Q: What is the target, and where is the site?

A: It is MopA, a molybdenum-pterin-binding protein from Pseudomonadota. The site spans a helical surface, a neighbouring strand and a glycine-rich loop.

Q: The target sequence is: MAMPRSTPPTAPRRAIRPRVYLEPDASVGPGKIDLLRRIDATRSISAAARSMGMSYKRAWQLVDALNRDIGAPVVATATGGRGGGGASLTERGRALVDRYAALEDRLNAAAAPELASLQALVRRTR

The starting minibinder, of 64 residues, is: METVFSVVSSLFKENEFIDDFLERNADKFDEMMDKIINSAESLEELRARLEEYAEQVRKAMEAQ

The predicted pose of the binder on its target:
Amino acid sequence: MAMPRSTPPTAPRRAIRPRVYLEPDASVGPGKIDLLRRIDATRSISAAARSMGMSYKRAWQLVDALNRDIGAPVVATATGGRGGGGASLTERGRALVDRYAALEDRLNAAAAPELASLQALVRRTR
Amino acid sequence: METVFSVVSSLFKENEFIDDFLERNADKFDEMMDKIINSAESLEELRARLEEYAEQVRKAMEAQ
Repeated sequence: MAMPRSTPPTAPRRAIRPRVYLEPDASVGPGKIDLLRRIDATRSISAAARSMGMSYKRAWQLVDALNRDIGAPVVATATGGRGGGGASLTERGRALVDRYAALEDRLNAAAAPELASLQALVRRTR
Repeated sequence: METVFSVVSSLFKENEFIDDFLERNADKFDEMMDKIINSAESLEELRARLEEYAEQVRKAMEAQ
């Protein structure tokens, strides 16, 4: 089934979308952050996965890994059907998303000259 | 420590045939998983209902 492409996603593509390694063992990159954003928007892990074209299995495994790696829940569900569709970001999960976005923004702004320099190396013939 | 996420992740690890079911039945599977997760009142109930559903999927695939 096709993604809902009629939805106008206006978020700009960022030239720098970092993978961030945090002690002791967490790895947080743009894919995991995008999943968290979609969970926040849909309040459902399965709906988030569908909206991203990600398999249901992968989405659940990624959330499980994130909760383990961070050492505290970043996504919580309400068994008993009272958490608005079954999933939500915790306070820690929202902080993770917000702080990653701020980091991404600052890196792109600070590195604009270096990005332009790298862009100058790109050949358009591939 | 078990969570909803680890219980669901175990379902996939213990029932690899679900990958094949998902190829043609992803929407149905997704809908049922949402219903089970949203209605279960404990991790023990969640595990039991997920195992029951996995068995139903297994039987449906064997009937093909």

How are substitutions in the binder judged?

A: Each candidate is compared with the parent sequence, the best design so far. All structures and outcomes are computed predictions of the interface, not measurements.

Q: What do F29L and D30Y do in the binder's second helix?

A: The predicted effect is negative. They shrink an aromatic side chain and replace an acid with a ring, but neither this candidate nor the start docks reliably, so contacts cannot explain the result.

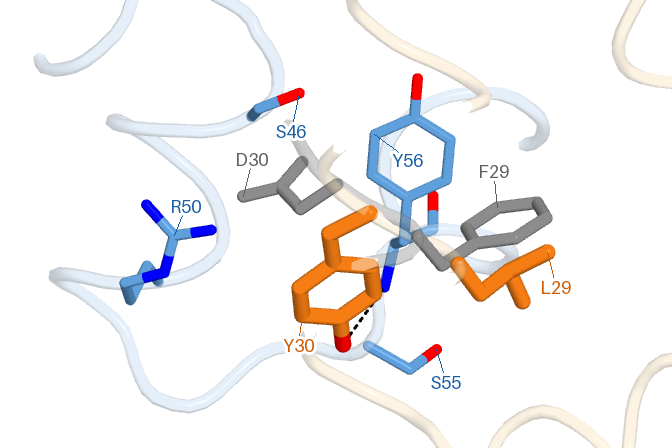
F29L and D30Y near target Ser46, Arg50 and Tyr56, with old side chains gray, new ones orange and target residues blue. Throughout, dashed lines are the polar contacts of just the one model drawn; the text goes by what most predictions agree on, which may be fewer bonds.

Q: What about V4Y, in the first helix?

A: It ranks about the same. The larger ring leaves the binder's placement uncertain, and Val4 stays.

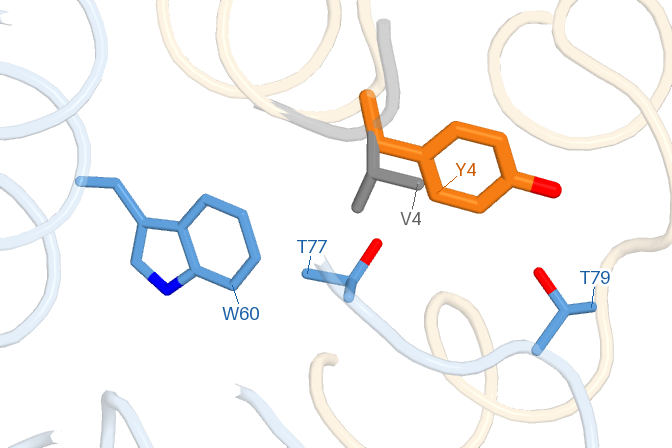
V4Y beside target Trp60, Thr77 and Thr79.

Q: And S39D, at the end of the second helix?

A: Computed binding is essentially unchanged. The new carboxylate finds no consistent partner on the target and is not kept.

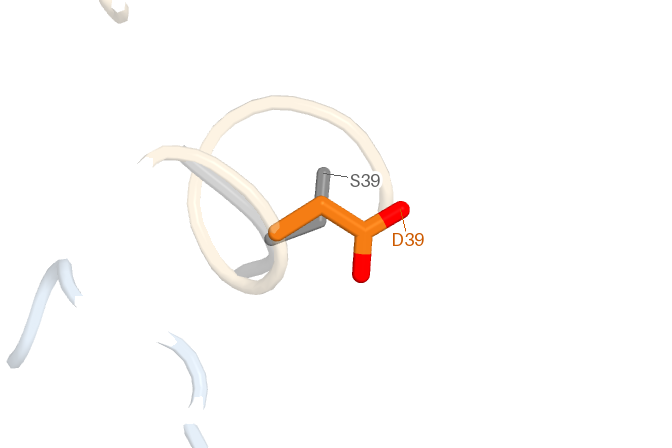
S39D, with no target residue close enough to draw.

Q: What happens with F5A, in the first helix?

A: Computed binding goes up sharply. The previously unsettled binder now has a defined position, with Ala5 against target Trp60, Val63 and Asp64. A methyl group probably lets the helix approach more closely than a phenyl ring allows. This becomes the parent sequence.

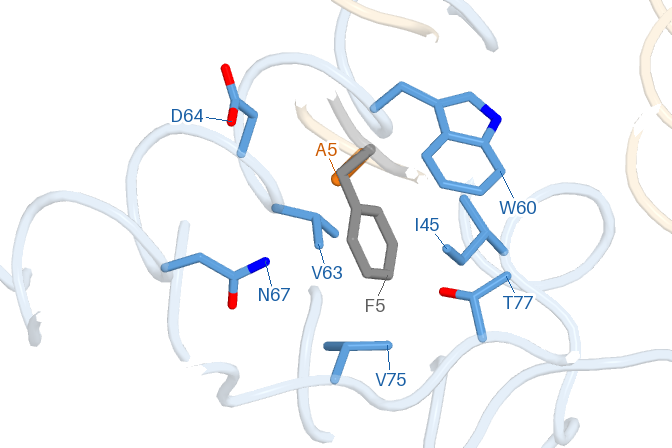
F5A among target Trp60, Val63, Asp64 and Asn67.

Q: How do S6V, D19Q and D30F fare together?

A: They come out far behind in the prediction, and the binder loses its defined placement. In the parent sequence, Ser6 grazes target Asp64, Asp19 forms a salt bridge with target Lys57, and Asp30 rests on target Tyr56. Losing the charge pair may matter, but no substitution is isolated here.

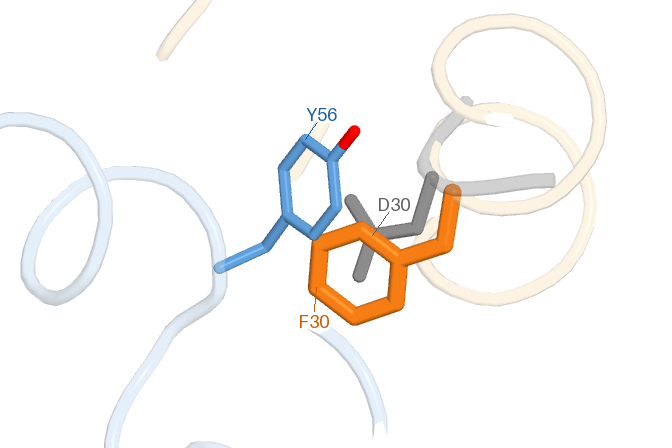
D30F laid onto the parent sequence's pose, beside target Tyr56.

Q: What about A5F, S9V and N38P?

A: This candidate ranks far lower. Binder Phe5 reaches further, to target Ile45, Val75 and Thr77, but binder Met1 loses target Asn67 and Ala72, suggesting that the ring displaces the helix. Val9 gives up serine's hydrogen bond to target Asp64. Pro38, which lacks a backbone NH, does not keep Asn38's backbone bond to target Gly81. Any of these could contribute.

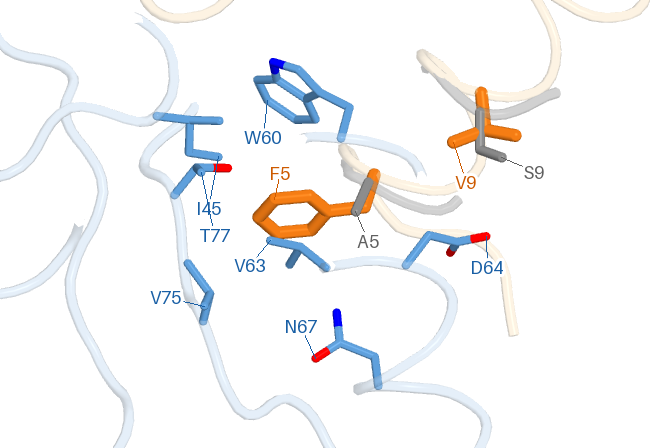
A5F and S9V near target Ile45, Trp60, Val63 and Asp64.

Q: And A5T with I37A?

A: The pair is predicted to impair binding greatly, and no dependable docking remains. Binder Ala5 and Ile37 both touch target Trp60 in the parent sequence, from different helices. Adding bulk at one while removing it at the other plausibly spoils the fit around that ring.

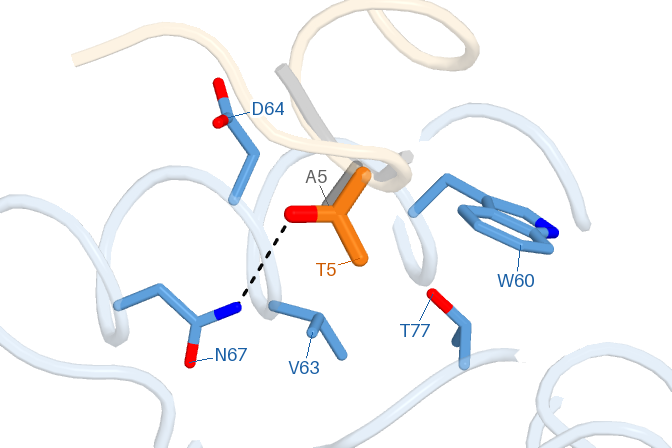
A5T beside target Trp60, Val63 and Asp64.

Q: What do S9N, D30Y and A40L do?

A: Computed binding goes down. Asn9 still hydrogen-bonds to target Asp64, and Tyr30 still lies against target Tyr56. However, Leu40 in the binder's loop loses alanine's backbone bond to target Gly80, and binder Asp34 lets go of Tyr56. Gains elsewhere, including a bond from binder Thr3 to target Asn67, apparently do not compensate.

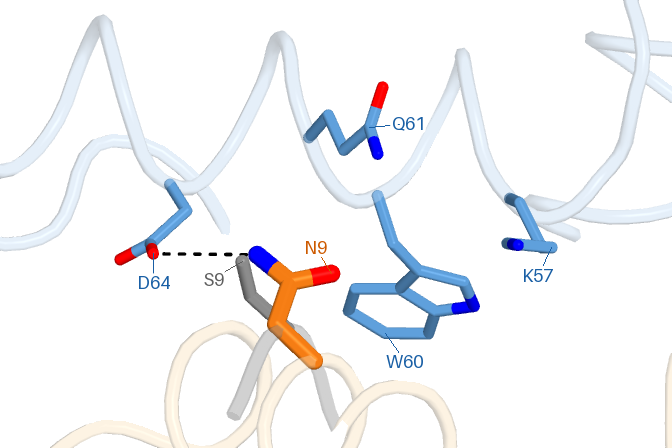
S9N near target Trp60, Gln61 and Asp64.

Q: How does I37M do alone?

A: The predicted effect is strongly negative. Either side chain touches target Trp60, but with methionine the hydrogen bonds from binder Ser9 to target Asp64 and from binder Asp34 to target Tyr56 disappear. Binder Phe12 and Phe29 meet Tyr56 instead. Branched isoleucine may hold an alignment that longer, flexible methionine does not.

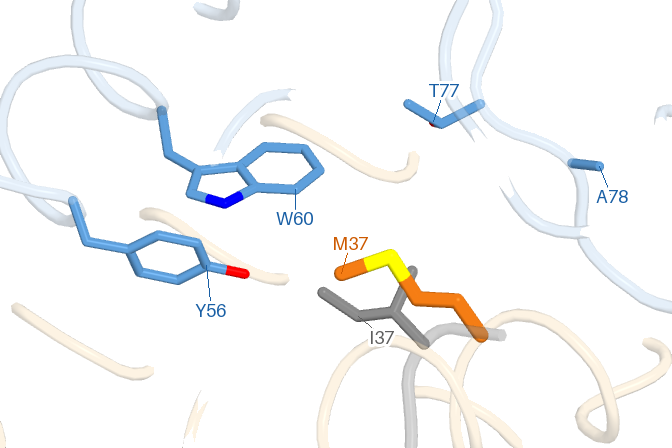
I37M among target Tyr56, Trp60 and Thr77.

Q: What if A5L and D30S accompany I37M?

A: That candidate also ranks far lower. Leu5 keeps alanine's partners, Ser30 adds a hydrogen bond to target Arg50, and Met37 adds a backbone bond to target Gly80. Yet binder Met1 leaves target Asn67, Ala72 and Pro73. Since I37M is unfavorable alone, the other substitutions' share is unclear.

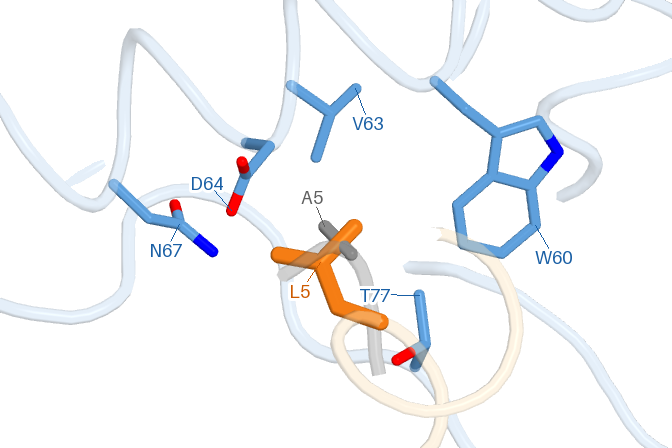
A5L beside target Trp60, Val63 and Asp64.

Q: What about V8A and F12L, both in the first helix?

A: Computed binding drops steeply, and the binder's position becomes uncertain. In the parent sequence, Val8 leans on target Trp60 and Phe12 on target Lys57. Trimming both probably removes nonpolar surface needed to seat the helix.

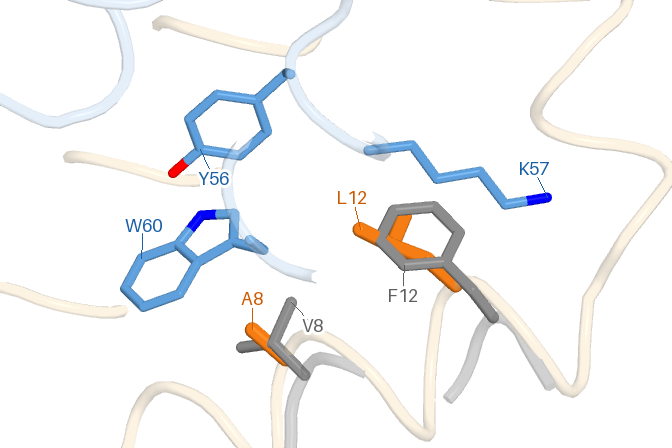
V8A and F12L near target Tyr56, Lys57 and Trp60.

Q: And A5T by itself?

A: It comes out far behind in the prediction. Thr5 retains alanine's contacts, reaches target Thr77 and hydrogen-bonds to target Asn67. Meanwhile, binder Met1 loses target Asn67 and Ala72, and binder Asp34 no longer nestles against target Tyr56. Even a modest branched side chain seems to disturb the wider interface from here, despite its extra local contacts.

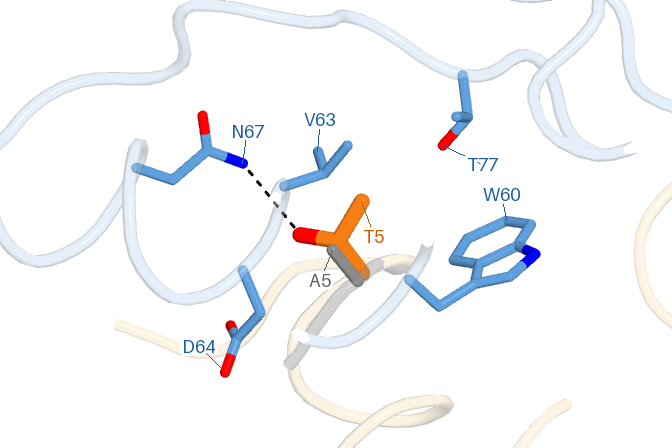
A5T with target Trp60, Asn67 and Thr77.

Q: What do K13R and N38A do?

A: They are predicted to improve binding, and both enter the parent sequence. Neither lysine nor arginine at binder position 13 makes a lasting target contact. At position 38, the backbone bond shifts from target Gly81 to Gly80. Alanine favors helices and may sit more easily beside that loop, but the two substitutions' effects cannot be separated.

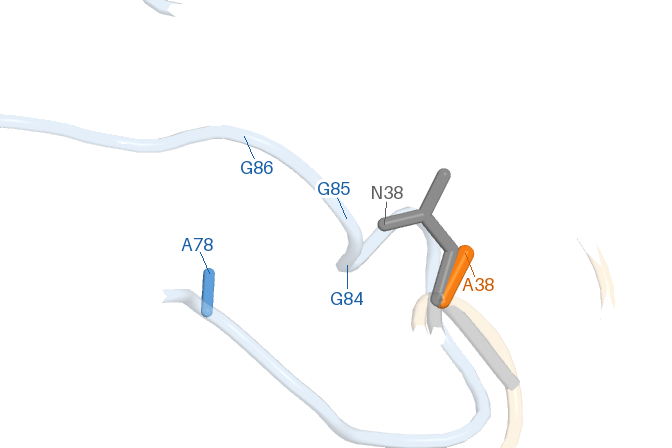
N38A near target Ala78, Gly84 and Gly85.

Q: How about M1N, V8M and D34Q?

A: This candidate ranks lower. Asn1 gives up methionine's contacts with target Asn67, Ala72 and Pro73. Met8 still touches target Trp60. Gln34 keeps aspartate's hydrogen bond to target Ser46 but loses the one to Tyr56. The losses at binder positions 1 and 34 are both plausible causes.

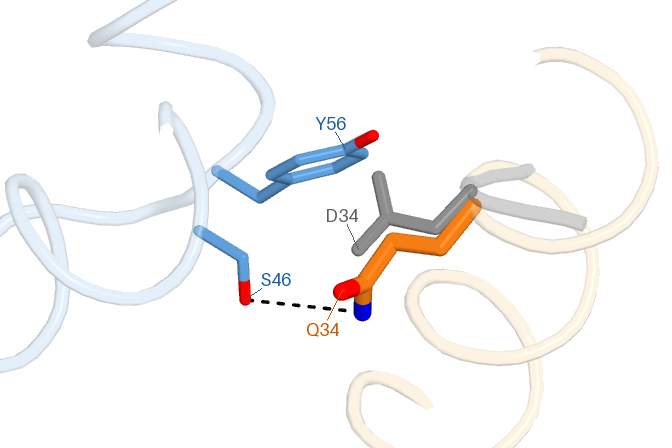
D34Q beside target Ser46 and Tyr56.

Q: What does A40V do in the binder's loop?

A: The predicted effect is neutral. Valine preserves the backbone bond to target Gly80 and adds contact with target Thr79, while binder Ala38 gains a backbone bond to target Gly81. These additions bring no clear benefit, so Ala40 stays.

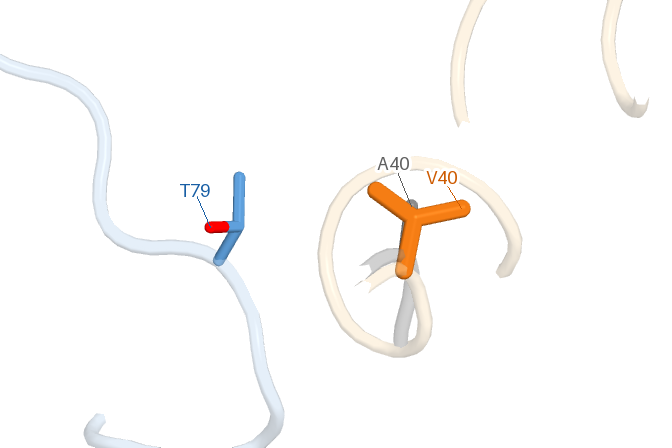
A40V beside target Thr79.

Q: And S9V, D30V and D34E?

A: They come out ahead in the prediction and are carried forward. Val9 trades serine's hydrogen bond to target Asp64 for packing across Trp60, Gln61 and Asp64. Val30 stays against target Tyr56, now joined by binder Phe29. Glu34 keeps the hydrogen bond to Tyr56 but not the one to target Ser46, and binder Ala38 adds a backbone bond to target Gly81. More nonpolar cover for the target's aromatic rings may explain the gain, though the credit belongs to the set.

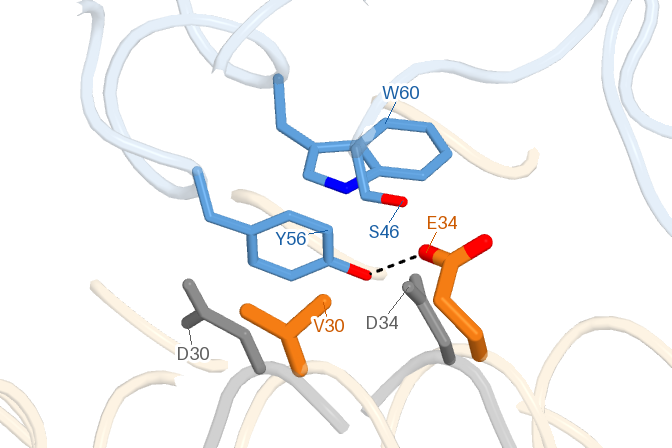
D30V and D34E near target Ser46, Tyr56 and Trp60.

Q: Which design ranks highest overall?

A: The one carrying F5A, S9V, K13R, D30V, D34E and N38A. It ranks far above the start, with a confidently predicted interface. Its sequence is: METVASVVVSLFRENEFIDDFLERNADKFVEMMEKIIASAESLEELRARLEEYAEQVRKAMEAQ

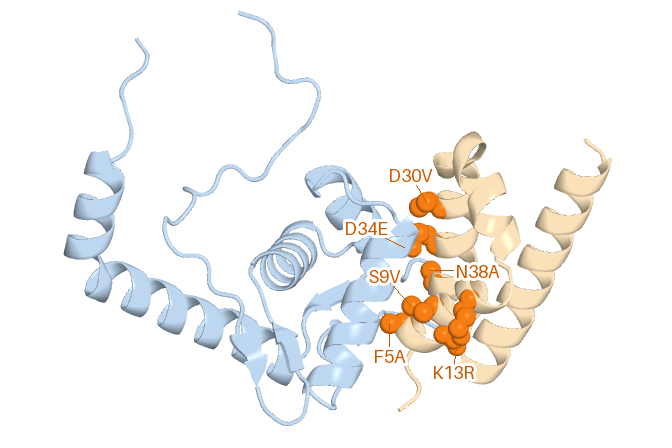
The whole final complex, with the target pale blue, the binder pale orange and side chains that differ from the start as orange spheres.

Q: What does this target want from a binder?

A: The predictions favor a close nonpolar fit around target Trp60, supplied by binder Val4, Ala5, Val8, Val9 and Ile37. The clearest preferences are tiny alanine at position 5 and isoleucine over methionine at 37.

The remaining evidence comes from grouped substitutions and modelled contacts. Target Tyr56 is covered by binder Phe29, Val30 and Met33, with an acidic hydrogen-bond partner at 34. Target Lys57 meets the binder's aromatic Phe12 and acidic Asp19. Binder Met1 lies against the target's Gly71 to Pro73 loop, while the backbone of binder Ala38 and Ala40 engages the glycine-rich loop.

The predictions disfavor extra bulk at position 5, along with combinations that trim positions 8 and 12, neutralize 19 or 34, make 1 polar or put proline at 38. They favor keeping both helices seated over adding a local contact at the expense of others.